A glutamate on one strand of the target, a PilZ domain-containing protein from Pseudoalteromonas, pairs with two arginines of the starting antibody Fv at once. Nothing here is measured: structures and binding effects alike are computed predictions.

Target sequence: MANIEDRRAFLRLDMEKELITVSWFDTNERQFIRDVMCIDVSKGGFKISIEREIAVNTEVKVQFKSHLKQSKIYVAKVLRAIKQDHGWYDIGLEFIK

Starting design: VH: EVQLVESGGGLVQPGGSLRLSCAASGFTISDYYMHWVRQAPGKGLEWVARILPEKGDTRYADSVKGRFTISADTSKNTAYLQMNSLRAEDTAVYYCARQAGKINSVNRELKYWGQGTLVTVSS VL: DIQMTQSPSSLSASVGDRVTITCRASQDRTNSPFVELAWYQQKPGKAPKLLIYWVTSLESGVPSRFSGSGSGTDFTLTISSLQPEDFATYYCQQHYGVTRTFGQGTKVEIK

Backbone model:
């Protein structure tokens, strides 16, 4: 469970336009790892744009690259995955306590 | 309380067969990956197989492919390991284990273990 | 598959000693900070107990004297001040996709 201070850090503008690393497993237990930019940061959540779908309810590990300290690993859950006209997916995520 | 209880171990001759059971309580097995891990006497741990009971999706270690079959009966909340063509090197304590998180989780460590059941393959 | 090699195979130490166990993976199969590496403790006649996951994360209820570190192919379990109840065999375990690979174990004896 992320503590309150860590949640507030996620709600700050630090996440907007920041490059993060995300990791998840598909239904075949294959691990995927991508460097993506956070967009549309909101209270308790954020959006990424990625070239493949991540299924709703998939848990995703998140780590910030811009921090030079020992980086914490945070966990988020996919709330929605929407294919865009250009073929990429907008993935909406919520941080899990 | 999450509990796993293995049964069905015993003495069997080479070439024989044995079926192990893993009775689960405190959770619904269709929500989790279920695993078998074995440990030969005086040796280390070796992963054997896993199943996703909801879909019947199975994976096996190379050492047991074609001889062992993992299965589940969700109505009995029980996983099974059917072991055929047994060899002396299959002698081990067999543990049932559950993954920490549900099937969609990032927490994929084997957190919950039974106490094991001994299989001895000997002439 | 990734093979895991632990060192040492066994050790003897006194209560209060700092103990370090290493685990080396045969390959680095990830290009990221996300390594699926865990440490287990096993006492004689008992099932393994999860201590550490994701290289450094301490499992709930595990004493803070246990810590994990490492990256790439080299990982370390440290017991900062060995206690009598820490007599056990320790296993590292990594997975990549479905396959789970355990190290051969390190037996820690008190004395």
């Amino acid at each position: 469970m992320a503590n309150i201070e860590d949640r507030r850090a996620f709600l700050r503008l630090d996440m907007e336009k920041e490059l993060i690393t995300v990791s998840w497993f598909d239904t075949n237990e294959r691990q995927f790892i991508r460097d993506v930019m956070c967009i549309d940061v909101s209270k308790g959540g954020f959006k990424i744009s990625i070239e493949r779908e991540i299924a709703v309810n998939t848990e995703v590990k998140v780590q910030f690259k811009s921090h030079l300290k020992q980086s914490k690993i945070y966990v988020a859950k996919v709330l929605r995955a929407i294919k865009q006209d250009h073929g990429w997916y907008d993935i909406g995520l919520e941080f899990i306590k | 309380e999450v509990q796993l209880v293995e049964s069905g171990g015993g003495l069997v001759q080479p070439g024989g067969s044995l079926r192990l059971s893993c009775a689960a309580s405190g959770f619904t097995i269709s929500d989790y990956y279920m695993h078998w891990v074995r440990q030969a006497p005086g040796k280390g741990l070796e992963w054997v197989a896993r199943i996703l009971p909801e879909k019947g999706d199975t994976r096996y270690a190379d050492s047991v492919k074609g001889r062992f079959t993992i299965s589940a009966d969700t109505s009995k909340n029980t996983a099974y390991l059917q072991m055929n063509s047994l060899r002396a090197e299959d002698t081990a304590v067999y543990y049932c284990a559950r993954q920490a998180g549900k099937i969609n989780s990032v927490n994929r460590e084997l957190k919950y273990w039974g106490q094991g059941t001994l299989v001895t393959v000997s002439s | 598959d990734i093979q895991m090699t632990q060192s040492p195979s066994s050790l003897s130490a006194s209560v209060g000693d700092r103990v370090t166990i290493t685990c080396r993976a045969s390959q680095d199969r990830t290009n990221s900070p996300f390594v699926e590496l865990a440490w287990y403790q096993q006492k004689p006649g008992k099932a393994p107990k999860l201590l550490i996951y994701w290289v450094t994360s301490l499992e709930s209820g595990v004493p803070s004297r246990f810590s994990g570190s490492g990256s790439g192919t080299d990982f370390t379990l440290t017991i900062s001040s060995l206690q009598p109840e820490d007599f056990a065999t320790y296993y590292c375990q990594q997975h990549y996709g479905v396959t789970r690979t355990f190290g051969q174990g390190t037996k820690v004896e008190i004395k």

Numbering runs sequentially along each chain. Antibody residues are marked heavy or light, and unmarked residues belong to the target. The glutamate is E29, and its partners are heavy R50 and heavy R108. Elsewhere, heavy CDR3 lies along E59, while light F34 rests across the strands carrying T21 and Q63.

## Step 1: heavy 33 and 105

Heavy Y33K + S105R is predicted to weaken binding greatly. Heavy K33 adds a salt bridge to the existing E29 packing, and heavy R105 trades the serine's hydrogen bond to E59 for packing and a salt bridge. Contacts appear at T27 and N28, but some packing on N57, I33 and F25 goes, suggesting that the long side chains shift the fit.

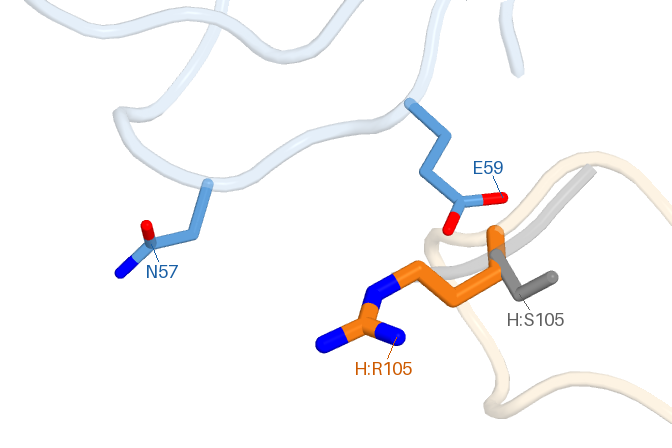
Heavy S105R near N57 and E59, with the old side chain gray, the new one orange and target residues blue. Throughout, dashed lines are the polar contacts of just the one model drawn; some don't hold up in repeat predictions, and the text doesn't count them.

## Step 2: light 32 and 34

Light S32M + F34Y is predicted to be tolerated. Light 32 leaves I33, and the tyrosine keeps only S23, K61 and I73 from the phenylalanine's broad footprint. That breadth seems dispensable, but the starting design stays.

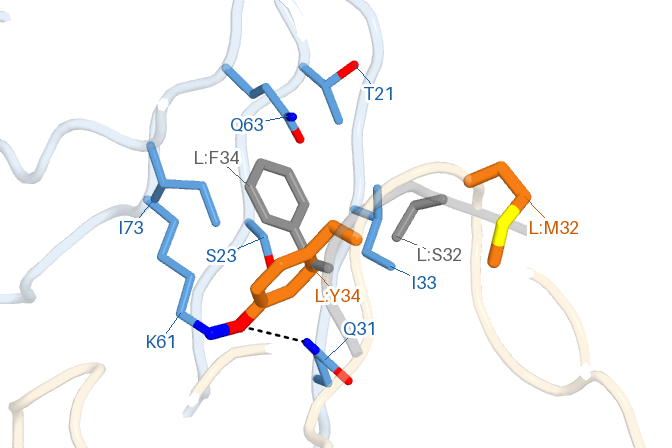
Light S32M + F34Y with S23, I33, K61 and I73.

## Step 3: light 96 and 97

With light Y96S + G97A, predicted affinity hardly moves, and neither replacement is kept. The tyrosine only grazes Q31, so little is given up. The alanine settles against R30, perhaps offsetting light V98's lost packing with E29.

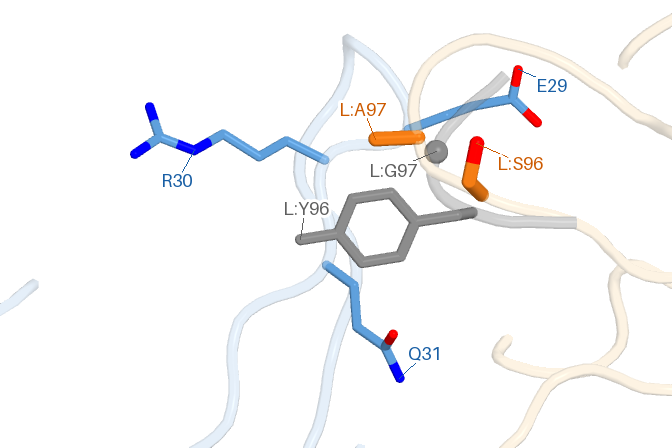
Light Y96S + G97A beside E29, R30 and Q31.

## Step 4: heavy 99 and 106

Heavy Q99A + V106N comes out behind in the prediction. Heavy 99 loses only a faint E29 contact. Heavy N106 hydrogen-bonds to the backbones of S23 and E59 but drops the valine's packing against V60 and V75, nonpolar neighbors that probably suit an amide less well.

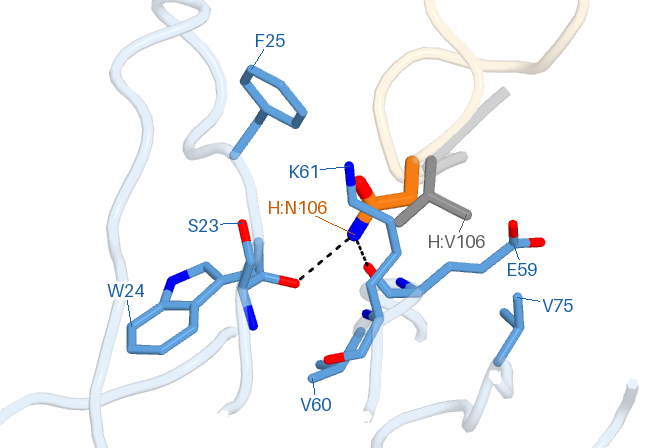
Heavy V106N among S23, E59, V60 and V75.

## Step 5: light 97 and 98

Light G97D + V98G is computed to be favorable and becomes the best design so far. Light 97 remains marginal, skimming E29 and R30, and light 98 gives up its E29 packing. Heavy R59, however, gains a hydrogen bond to the N28 backbone. The benefit may be indirect, and neither replacement can be credited alone.

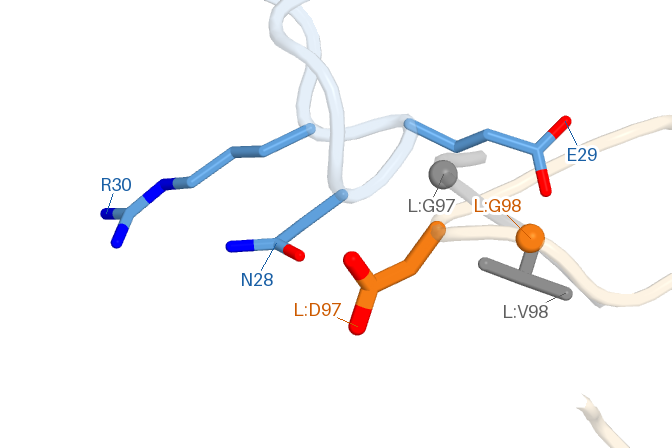
Light G97D + V98G near N28, E29 and R30.

## Step 6: heavy 107 and light 33

The prediction is essentially unchanged by heavy N107T + light P33V, which is not carried forward. Heavy 107 loses glancing contacts with E59 and K97, while light 33 moves its packing from Q63 to T21, apparently an even exchange.

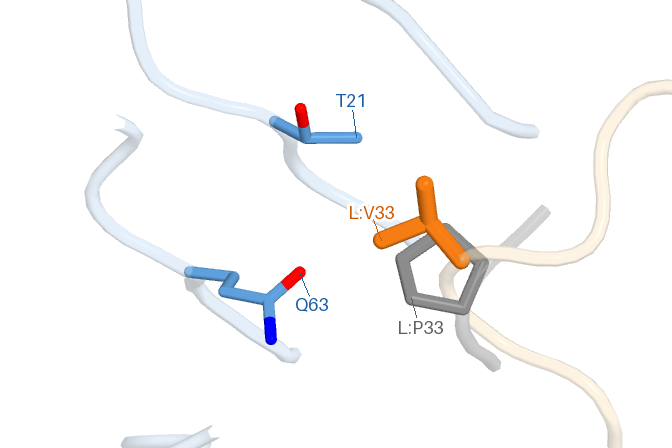
Light P33V with T21 and Q63.

## Step 7: heavy 50 and 105

Predicted affinity falls with heavy R50H + S105N. Histidine, shorter than arginine and mostly neutral, touches E29 without a salt bridge. Since the asparagine preserves a hydrogen bond to E59, the missing charge pair is the likelier cause.

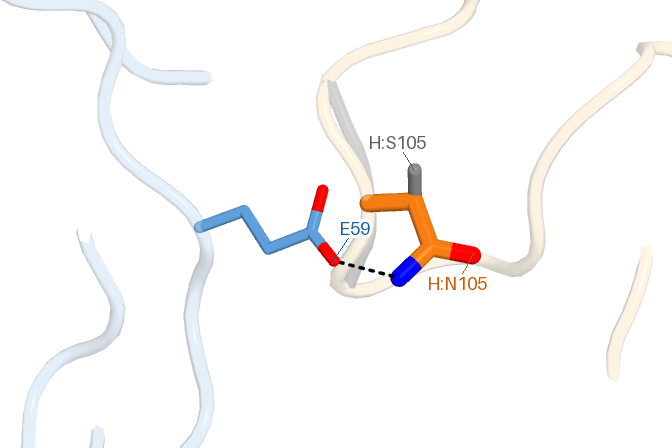
Heavy S105N beside E59.

## Step 8: heavy 105 and light 54

Heavy S105K + light W54L is predicted to be severely damaging. The lysine lies against E59 without the serine's hydrogen bond, and the leucine reaches only K61 where tryptophan also covers V75. Either loss could matter, and new bonds to E29 from heavy Q99 and light R100 do not compensate.

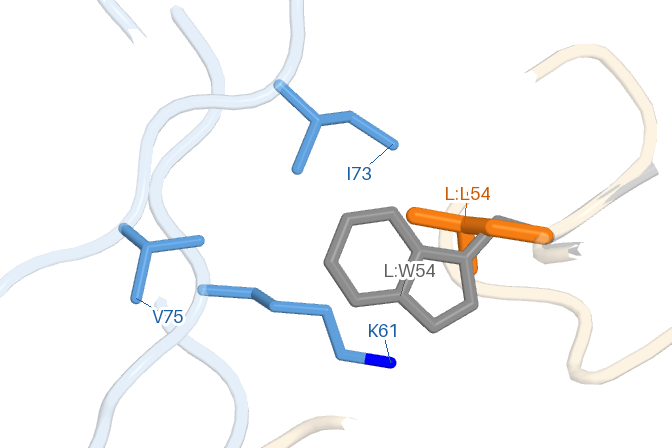
Light W54L with K61, I73 and V75.

## Step 9: light 32 and 33

Light S32L + P33A comes out about level in the prediction and is not adopted. Light 32 again leaves I33, and the proline's Q63 packing dwindles to a brush with T21 and Q63. Both positions appear peripheral.

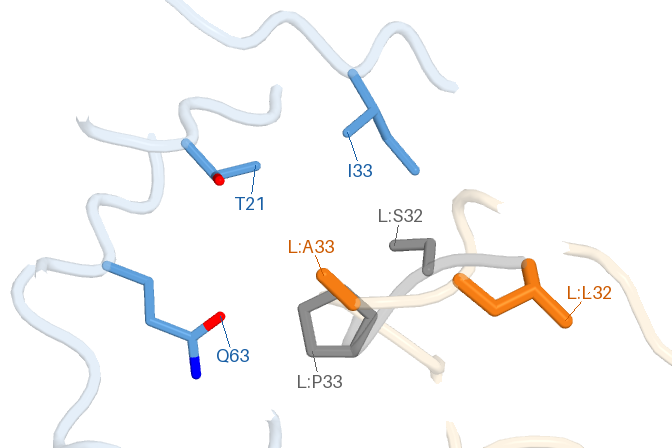
Light S32L + P33A near T21, I33 and Q63.

## Step 10: heavy 33 and 108

Heavy Y33F + R108A is computed to be highly unfavorable. Without its hydroxyl, heavy 33 loses the hydrogen bond to the T27 backbone present in the best design so far. The alanine forfeits both F25 packing and an E29 salt bridge, and light F34's backbone bond to Q31 also goes. The arginine is plausibly the larger loss, though it is not tested alone.

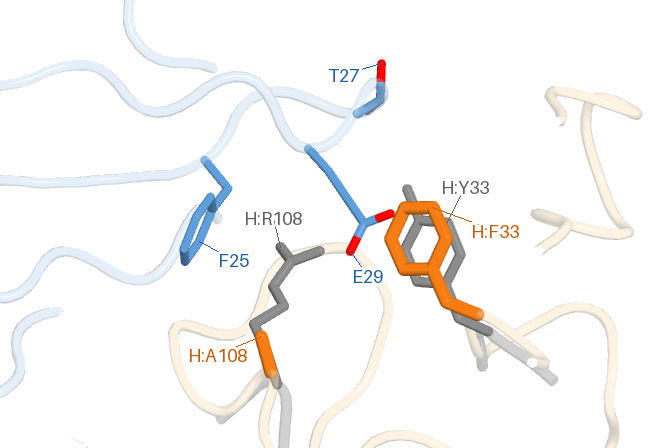
Heavy Y33F + R108A with F25, T27 and E29.

## Step 11: heavy 104 and light 36

Binding is predicted to weaken with heavy N104E + light E36N. Heavy 104 retains its N57 packing and backbone pairing with E59. Light 36 exchanges F25 packing and a K61 salt bridge for hydrogen bonds to Q31 and K61, while light F34 loses its Q31 bond. A neutral amide may be a poorer partner for the lysine.

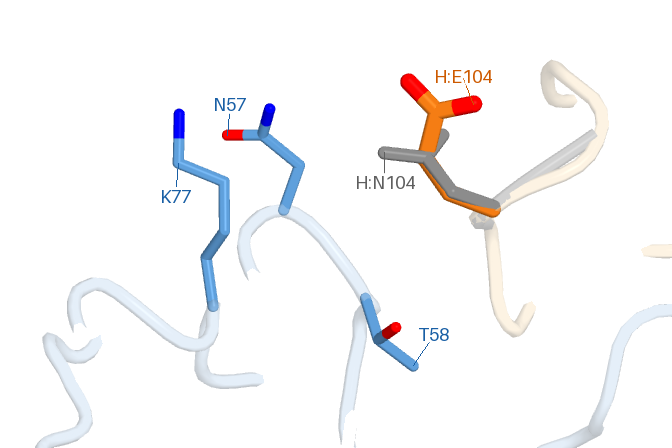
Heavy N104E near N57, T58 and K77.

## Step 12: heavy 105 and 106

Heavy S105T + V106H comes out far behind in the prediction. Both positions still touch E59 but lose their hydrogen bonds to it. Heavy 106 also leaves V60, and heavy N104 leaves N57, so the added bulk may be unseating the loop.

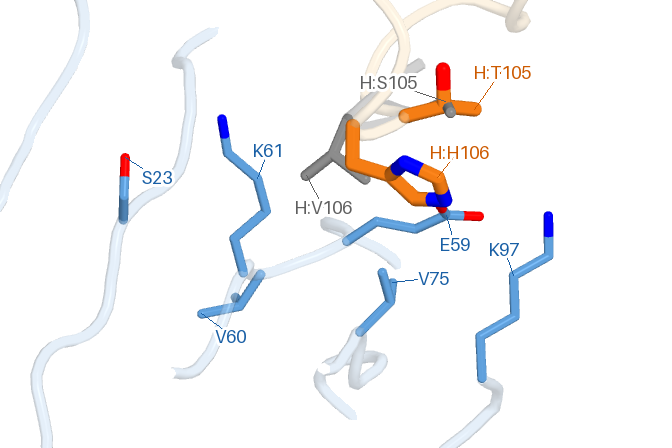
Heavy S105T + V106H with E59, V60, K61 and V75.

## Step 13: heavy 106 and light 33

For heavy V106M + light P33T, predicted affinity falls. Methionine keeps the backbone bond to E59 but reaches F25 instead of V75. The threonine adds a hydrogen bond to Q63, while light F34 slips off I73. Nonpolar character alone seems insufficient at heavy 106, where valine's compact shape may count.

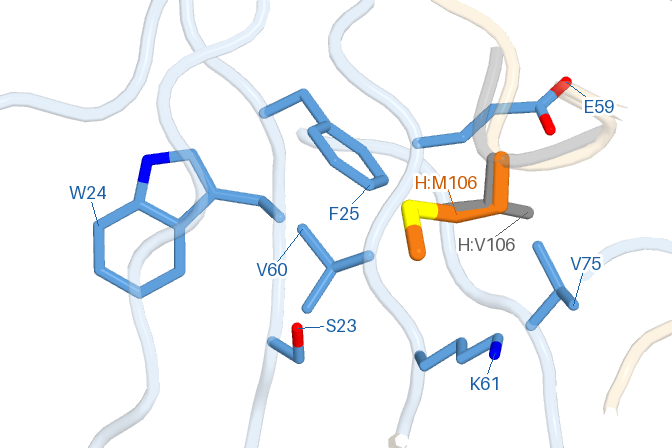
Heavy V106M among F25, E59, V60 and V75.

## Step 14: heavy 50 and light 34

Heavy R50L + light F34R is computed to be unfavorable. Leucine abandons the E29 salt bridge. Light R34 bonds to the T21 backbone but covers only T21 and Q63 of the former aromatic footprint. Heavy N104 and light P33 lose packing too, leaving several possible causes.

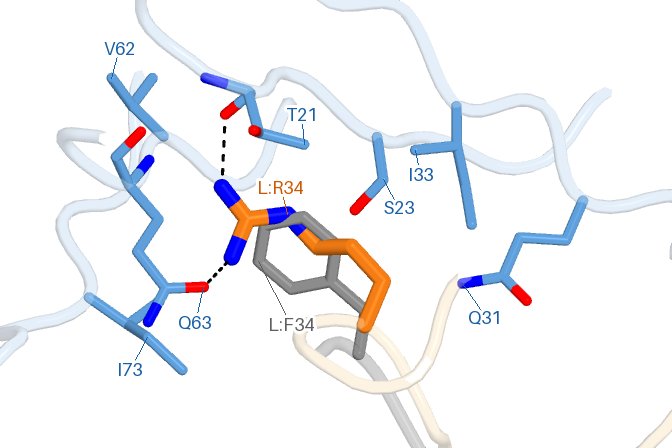
Light F34R with T21, S23, Q63 and I73.

## Step 15: heavy 59 and light 34

Heavy R59L + light F34V is predicted to be tolerated, without displacing the best design so far. Light 34 retreats to T21 and S23, and the backbone bonds to N28 and T27 disappear along with N57 packing. Light E36 gains a bond to Q31 as light 34 loses one. The contacts do not explain why so much loss costs so little.

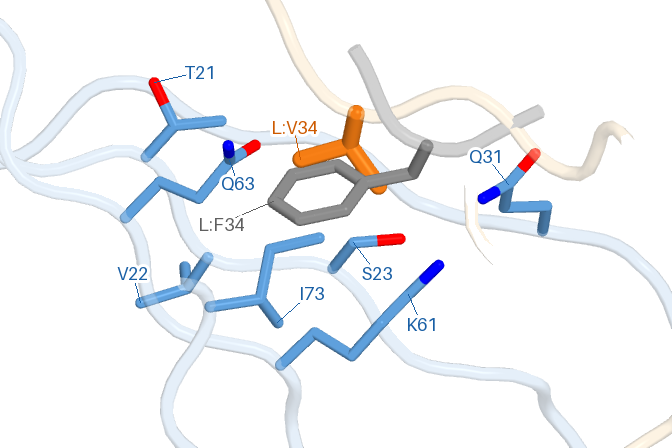
Light F34V with T21, S23, Q31 and K61.

## Step 16: heavy 107 and light 33

Heavy N107Y + light P33A is predicted to strengthen binding and is kept. Where asparagine only skims E59 and K97, tyrosine packs against V75 and hydrogen-bonds to K97. Light 33 gives up Q63 for a faint I33 contact. Because light P33A also occurs in the neutral step 9, the tyrosine is the more probable source of the gain.

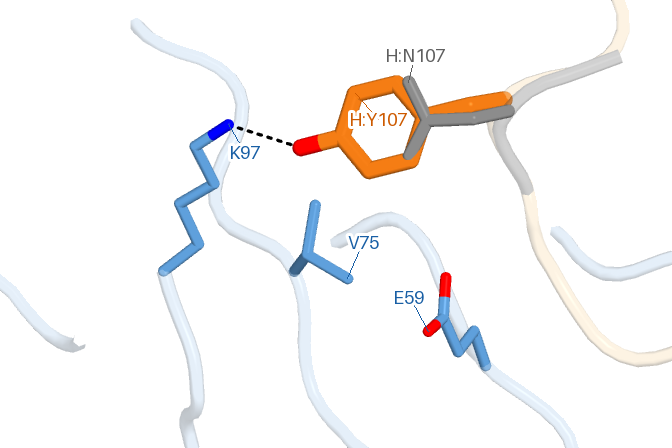
Heavy N107Y with E59, V75 and K97.

## What the predictions favor

The best design overall carries heavy N107Y and light P33A + G97D + V98G, and it comes out far ahead of the start, with a confidently predicted interface.

Final design: VH: EVQLVESGGGLVQPGGSLRLSCAASGFTISDYYMHWVRQAPGKGLEWVARILPEKGDTRYADSVKGRFTISADTSKNTAYLQMNSLRAEDTAVYYCARQAGKINSVYRELKYWGQGTLVTVSS VL: DIQMTQSPSSLSASVGDRVTITCRASQDRTNSAFVELAWYQQKPGKAPKLLIYWVTSLESGVPSRFSGSGSGTDFTLTISSLQPEDFATYYCQQHYDGTRTFGQGTKVEIK

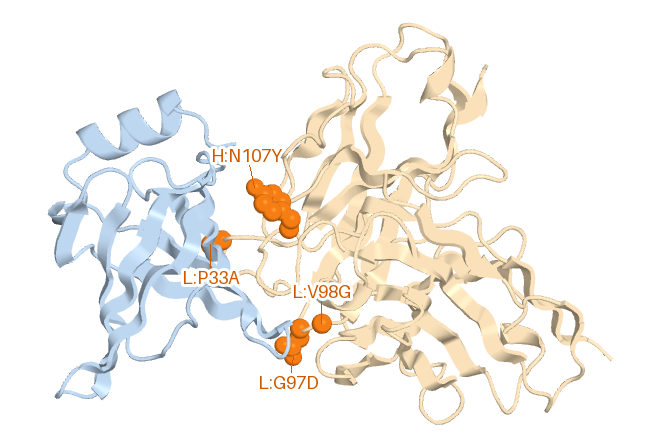
The final complex, with the target pale blue, the antibody pale orange and side chains that differ from the start as orange spheres.

All replacements come in pairs, so preferences at single positions are inferences. The predictions favor arginines at heavy 50 and 108 for E29, with tyrosine alongside at heavy 33. Along E59 they favor a small serine at heavy 105 and a compact valine at heavy 106, followed by a tyrosine at heavy 107 that spans V75 and K97. Around K61 they favor an acid at light 36 and a broad aromatic ring at light 54.

Light 32 to 34 and 96 to 98 leave more room for variation. The predictions argue against enlarging heavy 105 or 106, removing the existing salt bridges to E29 and K61, or adding new charge pairs at the expense of fit.